# Shaping a minibinder against a bacterial PIN-like protein

Our target is a bacterial PIN-like protein of the DUF5615 family, and the sequence here may be a single domain of it. The site combines a helical stretch bearing exposed hydrophobic side chains with neighboring strands and loops, and it is rich in arginine.

Target sequence: MRFLLDESADARLGFHMRSLGHDVAAIAVDFPASLADPEVLAIAHREHRILITDDRHFGELVFVRLHPHSSVIYLRLGKHAELPTKIGRLDHVLTHFADRLDQFLVVTRERVRVGGLAEE

Our starting design, an 83-residue minibinder: SKLERLQRKFQAIARKVRNPDFDPKAAKALLRDFRKDIIALFRSLDDDEDDDDDDDDDADDDLDGMFDLMFSFARVYRKVQRQ

Predicted starting complex, target first:
Amino acid sequence: MRFLLDESADARLGFHMRSLGHDVAAIAVDFPASLADPEVLAIAHREHRILITDDRHFGELVFVRLHPHSSVIYLRLGKHAELPTKIGRLDHVLTHFADRLDQFLVVTRERVRVGGLAEE
Amino acid sequence: SKLERLQRKFQAIARKVRNPDFDPKAAKALLRDFRKDIIALFRSLDDDEDDDDDDDDDADDDLDGMFDLMFSFARVYRKVQRQ
């Protein structure tokens, strides 16, 4: 699968995801300067990448300002979450929510919420 | 709370705009105005100095409710925009 790591996300998740065979781009590494959140969202959408972010502002962009978007995995695990916790929750999403990865997912320690399309 | 007030306001708007006899121009205006309320509330959370967010395991009930409101708003607004 193809991912884009936002600057807010733990860069070590990129190494983990690449070790599983995924194509991961990182805003912090693969771009010459910091990009604004609307630009990051546009890149993920244009390049068909699943955005991984810790920044809640992407929720406003998608659901209030109605920006076009690809899939978003928004990690709300807490500032001090350890890497194994982040990896565990991300792996859980990719295993159990694989058919929802075209949507906005809010991931906490205890649950995954699917935004925008959960109620047909 | 302020979130609960906005949730109730949105439900009243949603009931009106789901009625097919309701004026589509009025529906769009109500939703556009309500969008301002959502942004203001979301920015108040964004400006909150709880940068030291203790953790996400208990203190994010308001943020959970905010996401529920945002999800519902987007769904309704997109439907009205198609009309």

The binder's second and third helices gather around target Val64, and the third also reaches across to the target's strands. A long, aspartate-rich loop connects these helices. All structures and outcomes here are computed, and none has been tested by experiment.

Every mutation is in the binder, and each mutant is made from the best design so far, which we'll call the current lead.

## 1. p.Asp60Gln/p.Met66Gly/p.Met70Ala

We begin with binder Asp60, which makes a salt bridge and a backbone hydrogen bond with target Arg76. Binder Met66 has no regular partner, while Met70 rests against target Gly59 and Val64.

Predicted affinity falls, and we keep the starting design. The mutant cannot be placed reliably on the target. Lost charge pairing, lost packing or a helix loosened by glycine could each contribute.

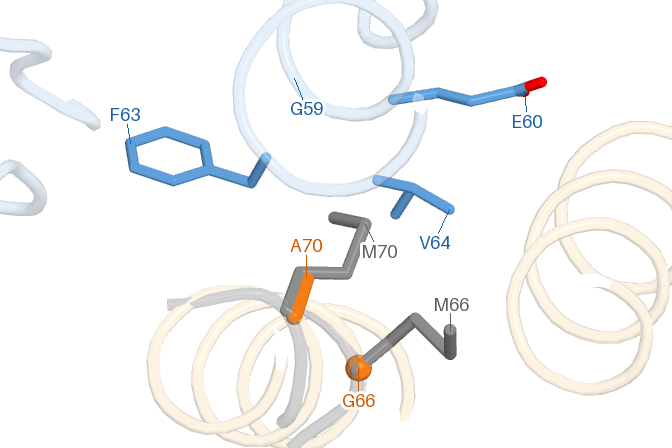
Binder p.Met70Ala and p.Met66Gly with target Gly59, Glu60, Phe63 and Val64, showing old side chains in gray, new ones in orange and target residues in blue. Dashes in these pictures mark polar contacts in a single prediction; the text counts only contacts that most of the models share.

## 2. p.Asp46Phe

Asp46, on the binder's second helix, forms a salt bridge with target Arg56. Here we exchange its charge for an aromatic ring.

The modelled interface improves, making this the current lead. Phe46 lies against target Arg56, and binder Met70 gains contact with target Glu60. Arginine offers a flat charged group and a hydrocarbon stalk, either of which plausibly suits a ring.

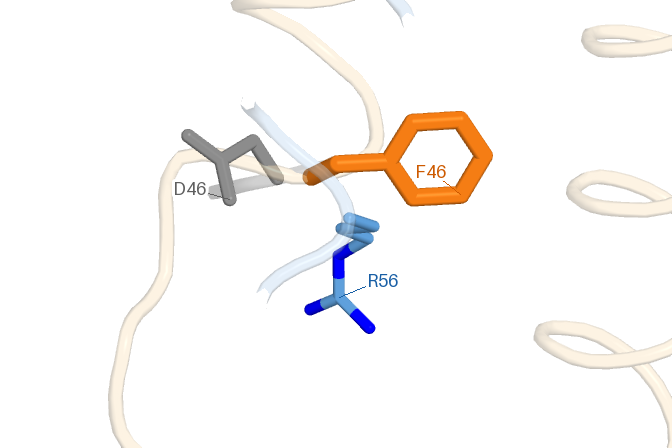
Binder p.Asp46Phe beside target Arg56.

## 3. p.Asp51Glu/p.Phe73Met

In the binder's loop, Asp51 only grazes target Lys79. Phe73, on the third helix, leans on target Val64.

This pair is computed to be strongly unfavorable, and no dependable binding arrangement emerges. Trading a rigid ring for flexible methionine seems the likelier cause, although the mutations are not separated.

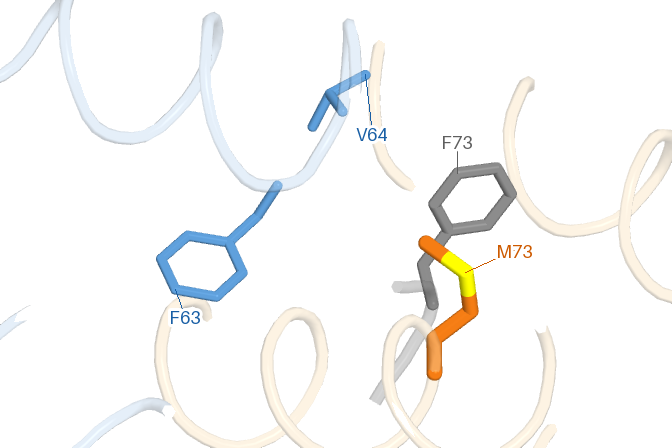
Binder p.Phe73Met with target Phe63 and Val64.

## 4. p.Ile39Tyr/p.Phe67Val

Binder Ile39 touches target Val64, and binder Phe67 sits among target Gly59, Tyr74, Phe104 and Val106. The first side chain grows and the second shrinks.

Predicted affinity falls steeply, leaving the binder's placement uncertain. Valine may underfill the hydrophobic pocket, tyrosine may crowd its neighbors, or both.

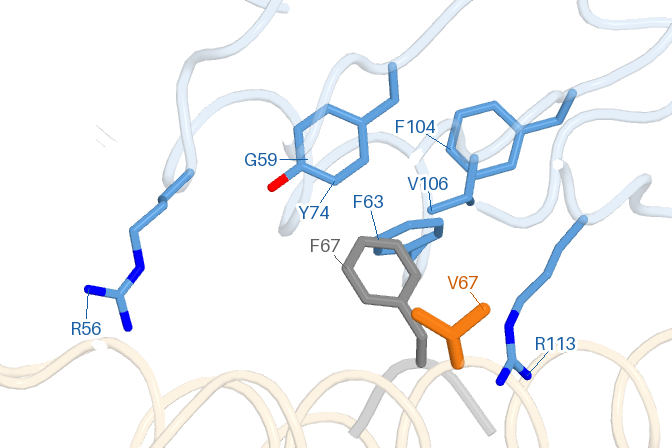
Binder p.Phe67Val among target Gly59, Tyr74, Phe104 and Val106.

## 5. p.Asp64Glu/p.Phe71Ile

On the binder's third helix, Asp64 pairs with target Arg76, and Phe71 contacts target Phe63 and Gly115. The replacements remain acidic and hydrophobic, respectively.

The modelled interface deteriorates badly, with no trustworthy complex to inspect. Shape may be the issue, since glutamate moves the charge outward and isoleucine branches close to the backbone.

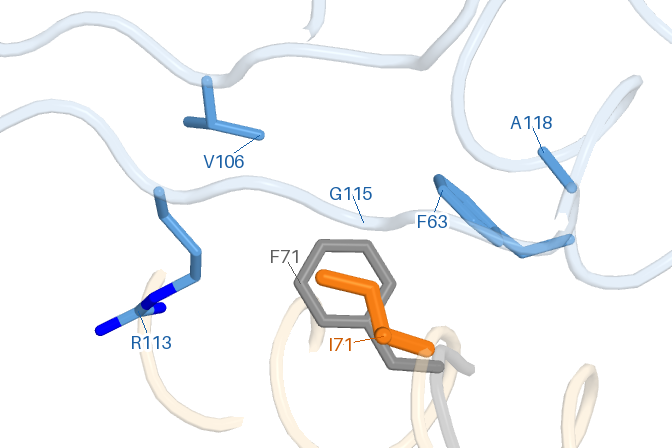
Binder p.Phe71Ile near target Phe63, Arg113 and Gly115.

## 6. p.Arg35Gln/p.Asp52Leu

Now we remove opposite charges. Binder Arg35 lies against target Val64, and binder Asp52 makes a salt bridge with target Lys79.

Predicted affinity rises, and both mutations join the current lead. Gln35 hydrogen-bonds to the backbone of target Val64, while Leu52 finds no lasting partner. Binder Ile39 now touches target Arg65, and binder Asp53 reaches target Lys79. The new hydrogen bond may help, as may shedding an arginine near a positive surface, but the credit belongs to the pair.

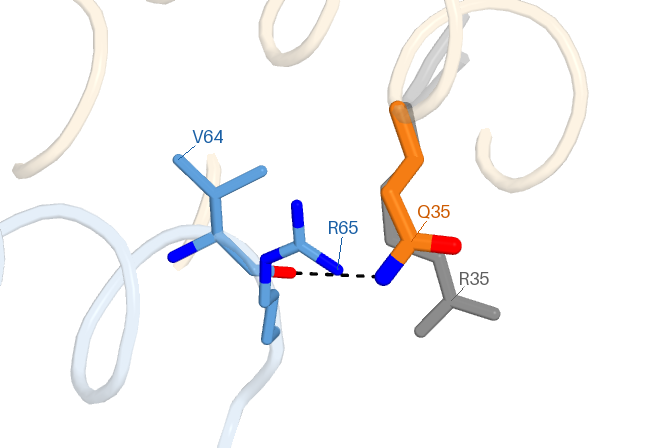
Binder p.Arg35Gln with target Val64 and Arg65.

## 7. p.Phe46Gln/p.Asp54Gln

Binder Phe46 meets target Arg56 through both packing and a backbone hydrogen bond. Asp54, in the binder's loop, has no consistent contact.

Together these mutations are predicted to weaken binding. Gln46 still touches target Arg56, and the backbone bond passes to binder Leu45. Binder Arg43 gains a salt bridge with target Glu60, but binder Asp47 loses its hydrogen bond to target His57. Glutamine may offer arginine a poorer surface than the ring does.

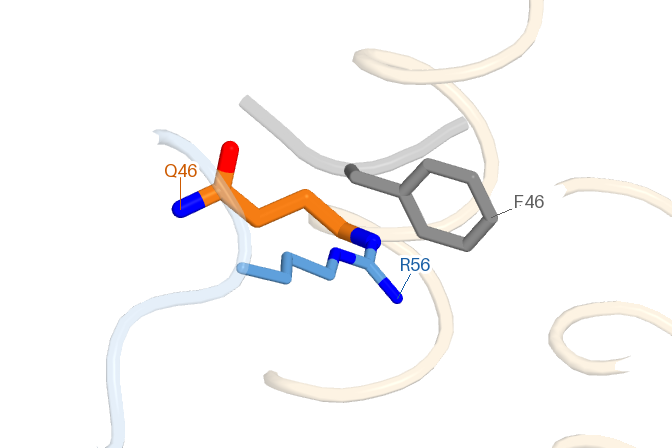
Binder p.Phe46Gln beside target Arg56.

## 8. p.Asp60Glu/p.Leu63Val/p.Arg75Asn

Binder Asp60 holds target Arg76 through a salt bridge and a backbone hydrogen bond. Binder Leu63 lies against target Arg56 and Arg76, and binder Arg75 touches target Ala118.

The combination is computed to be unfavorable. Glu60 preserves the old interactions, but Val63 no longer reaches target Arg56 and Asn75 has no steady partner. Those losses may outweigh the new contacts that binder Asp51 and Phe67 make with that arginine.

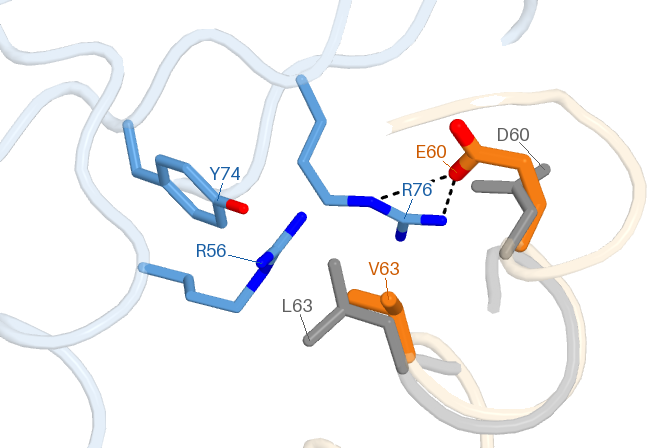
Binder p.Leu63Val and p.Asp60Glu with target Arg56, Tyr74 and Arg76.

## 9. p.Phe67His

Here binder Phe67 changes alone, putting a smaller, more polar ring into the pocket formed by target Gly59, Tyr74, Phe104 and Val106.

Predicted affinity falls sharply. His67 keeps contact with target Tyr74 and Val106 but loses Gly59 and Phe104, and neighboring binder residues lose packing too. The pocket apparently needs a large nonpolar group.

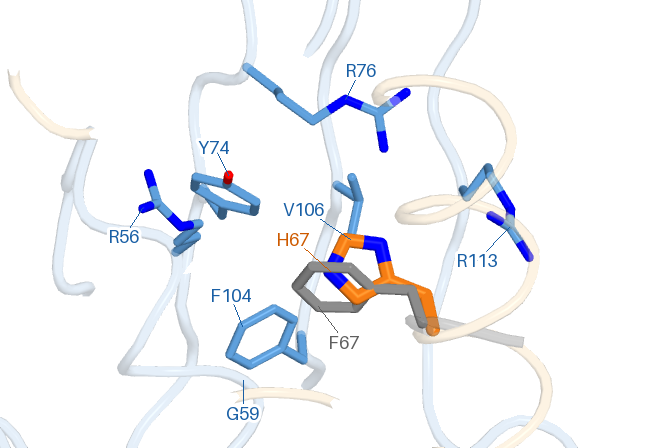
Binder p.Phe67His among target Gly59, Tyr74, Phe104 and Val106.

## 10. p.Asp54Glu

Binder Asp54, with no regular target partner, grows by a methylene group and keeps its charge.

Predicted affinity is essentially unchanged, so the current lead stays. Glu54 just brushes target Arg56 and Gly78, probably too lightly to matter.

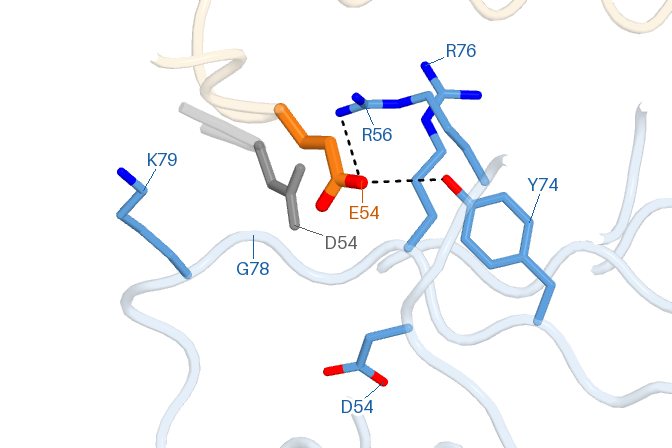
Binder p.Asp54Glu near target Arg56, Gly78 and Lys79.

## 11. p.Met70Ala

Binder Met70 spans target Gly59, Glu60 and Val64. Alanine suits a helix and offers a methyl group in its place.

The modelled interface deteriorates severely, and the binder has no convincing position on the target. Since alanine should preserve the helix, the likely cause is the loss of methionine's packing.

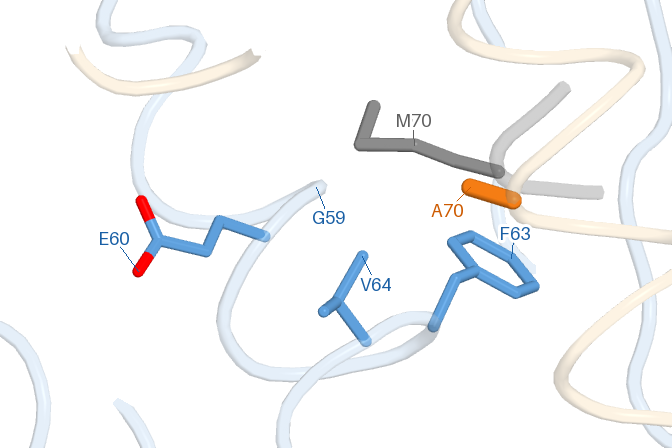
Binder p.Met70Ala facing target Gly59, Glu60, Phe63 and Val64.

## 12. p.Gln35Tyr/p.Phe42Glu/p.Leu52Phe

Binder Gln35 bonds to the backbone of target Val64, while binder Phe42 nestles against target Arg56, His57 and Glu60. Binder Leu52 has no persistent contact.

This mutant is predicted to weaken binding greatly, and its contacts cannot be assigned with confidence. Replacing a ring with an acid beside target Glu60 is a plausible cause, though losing the glutamine could also matter.

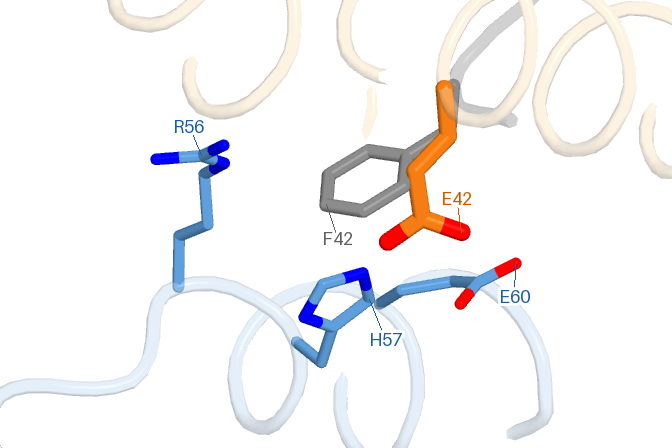
Binder p.Phe42Glu, superimposed on the current lead's pose, with target Arg56, His57 and Glu60.

## 13. p.Asp53Pro/p.Leu63Glu/p.Ala74Ser

Binder Asp53 touches target Lys79, binder Leu63 rests on target Arg56 and Arg76, and binder Ala74 meets target Phe63.

The set is computed to be favorable and becomes the current lead. Glu63 retains leucine's packing, adds salt bridges to both arginines and hydrogen-bonds to target Tyr74. Pro53 only skims target Lys79, Ser74 keeps alanine's contact, and binder Asp60 lets go of target Arg76. Glutamate's match of length and charge is an appealing explanation, although this mutant does not isolate it.

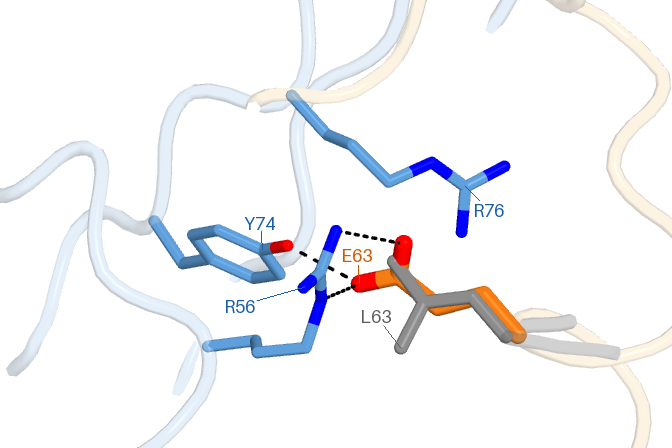
Binder p.Leu63Glu with target Arg56, Tyr74 and Arg76.

## 14. p.Phe46Gln/p.Asp64Trp

Binder Phe46 lies on target Arg56, and binder Asp64 now forms salt bridges with target Arg76, Arg111 and Arg113.

We see a large fall in predicted affinity. Trp64 lies across target Val106, Thr108, Arg111 and Arg113, while Gln46 hardly reaches target Arg56. Binder Glu63 also loses its hydrogen bond. Bulk is probably a poor substitute for negative charge amid these arginines, and removing Phe46 may add to the cost.

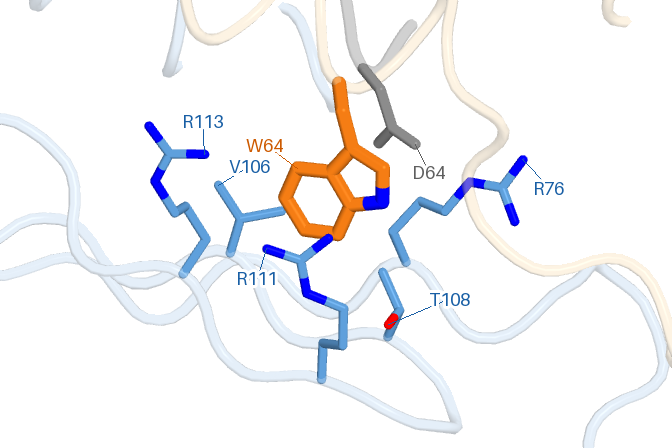
Binder p.Asp64Trp among target Arg76, Val106, Thr108, Arg111 and Arg113.

## 15. p.Tyr77Phe

Near the end of the binder's third helix, Tyr77 rests against target Leu66. We take away its hydroxyl group.

The modelled interface holds about level, and the current lead keeps its tyrosine. Phe77 makes the same contact, suggesting that the ring does the work.

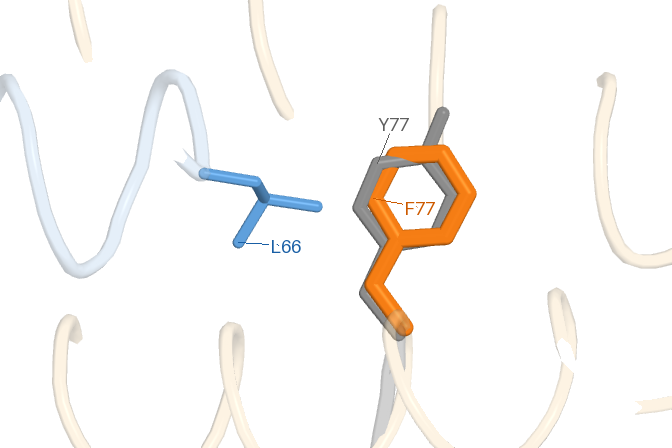
Binder p.Tyr77Phe beside target Leu66.

## 16. p.Asp54Glu/p.Phe67Glu/p.Met70Ala

Binder Asp54 grazes target Gly78 and His80. Binder Phe67 fills its pocket and also touches target Arg56, while binder Met70 covers target Gly59, Glu60 and Val64.

These mutations are computed to be highly unfavorable. Glu67 forms salt bridges with target Arg76 and Arg113 but retains packing only with Val106, and binder Ala70 and Glu54 make just glancing contacts. New charge pairs apparently cannot repay the loss of the hydrophobic center.

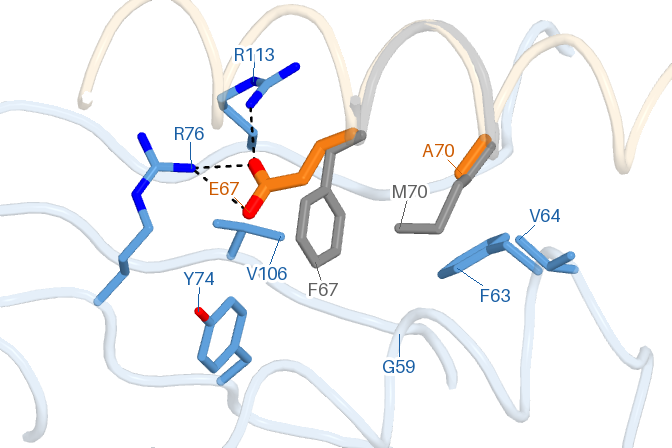
Binder p.Phe67Glu and p.Met70Ala with target Phe63, Val64, Arg76, Val106 and Arg113.

## 17. p.Asp54Glu/p.Phe71Met

Binder Asp54, lightly touching target Gly78 and His80, changes this time alongside binder Phe71, which lies against target Phe63 and Gly115.

Predicted affinity scarcely moves, and neither mutation is carried forward. Met71 keeps the ring's partners and Glu54 stays peripheral, though binder Ile39 loses contact with target Arg65. Flexible methionine may fit this surface more readily than the branched isoleucine of mutant 5, although that mutant also altered binder Asp64.

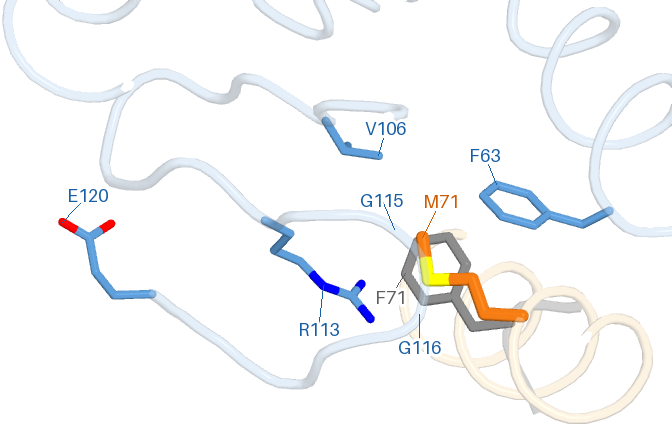
Binder p.Phe71Met near target Phe63, Arg113 and Gly115.

## 18. p.Glu63Tyr

Binder Glu63 packs against target Arg56 and Arg76, pairs with their charges and hydrogen-bonds to target Tyr74. We put a neutral aromatic side chain there.

The mutation is predicted to weaken binding. Tyr63 contacts target Tyr74, Arg76 and Val106, but the salt bridges and hydrogen bond disappear. Binder Phe67 also loses target Arg56, Gly59 and Tyr74 while gaining Phe63. This supports a role for the carboxylate and suggests that the larger ring disturbs its neighbor.

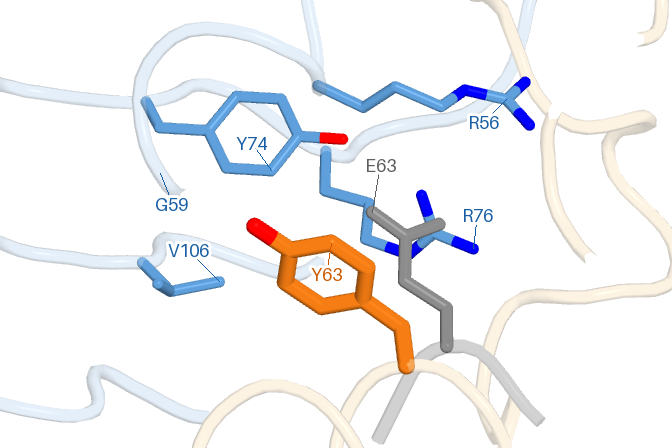
Binder p.Glu63Tyr with target Arg56, Tyr74, Arg76 and Val106.

## 19. p.Asp60Gln/p.Met70Ala

Binder Asp60 has no stable partner in the current lead, while Met70 still lies across target Gly59, Glu60 and Val64.

The modelled interface deteriorates markedly. Gln60 merely brushes target Arg76, and binder Ala70 scarcely reaches target Phe63 and Val64. Binder Phe42 picks up target Gly59 and Val64 but gives up His57. Given mutant 11, the missing methionine is the likeliest cause.

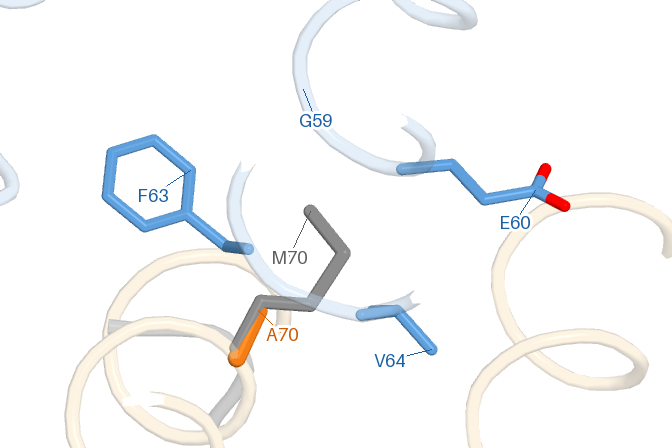
Binder p.Met70Ala with target Gly59, Glu60, Phe63 and Val64.

## What this target wants from a binder

The best design overall is mutant 13, whose modelled interface is far better than the starting one. It carries p.Arg35Gln/p.Asp46Phe/p.Asp52Leu/p.Asp53Pro/p.Leu63Glu/p.Ala74Ser.

Final sequence: SKLERLQRKFQAIARKVRNPDFDPKAAKALLRDFQKDIIALFRSLFDDEDDLPDDDDDADDDEDGMFDLMFSFSRVYRKVQRQ

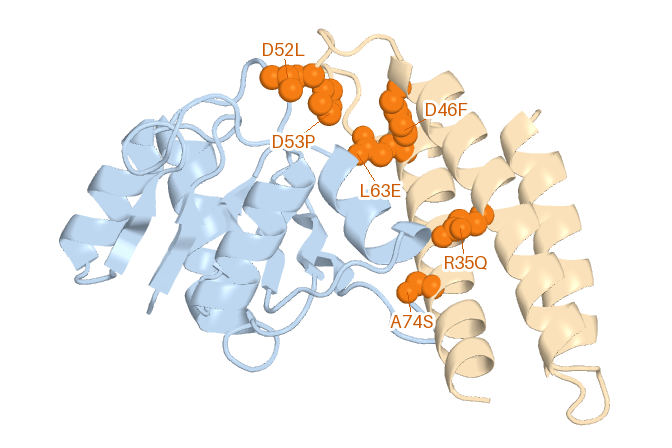
The whole final complex, with the target pale blue, the binder pale orange and side chains that differ from the start as orange spheres.

The predictions favor a hydrophobic center on the binder's third helix, with Phe67 in the pocket by target Tyr74, Phe104 and Val106, and binder Met70 against the target's helical stretch. Binder Ile38, Ile39, Phe42 and Phe73 extend that surface, though none is varied alone. There is some freedom at binder position 71, which accepts phenylalanine or methionine, and at 77, which accepts tyrosine or phenylalanine.

Beside this center, the predictions favor acids on the helix, facing the target's arginines: binder Glu63 and, less directly tested, Asp64. Yet an arginine can also suit a ring, and binder Phe46 is preferred over aspartate against target Arg56. Binder Gln35 supplies a hydrogen bond to the target's backbone, with a predicted benefit seen only alongside Leu52.

What the predictions disfavor is shrinking the central hydrophobic side chains or making them polar, even in return for salt bridges, and replacing the well-placed acids at binder positions 63 and 64 with bulky rings.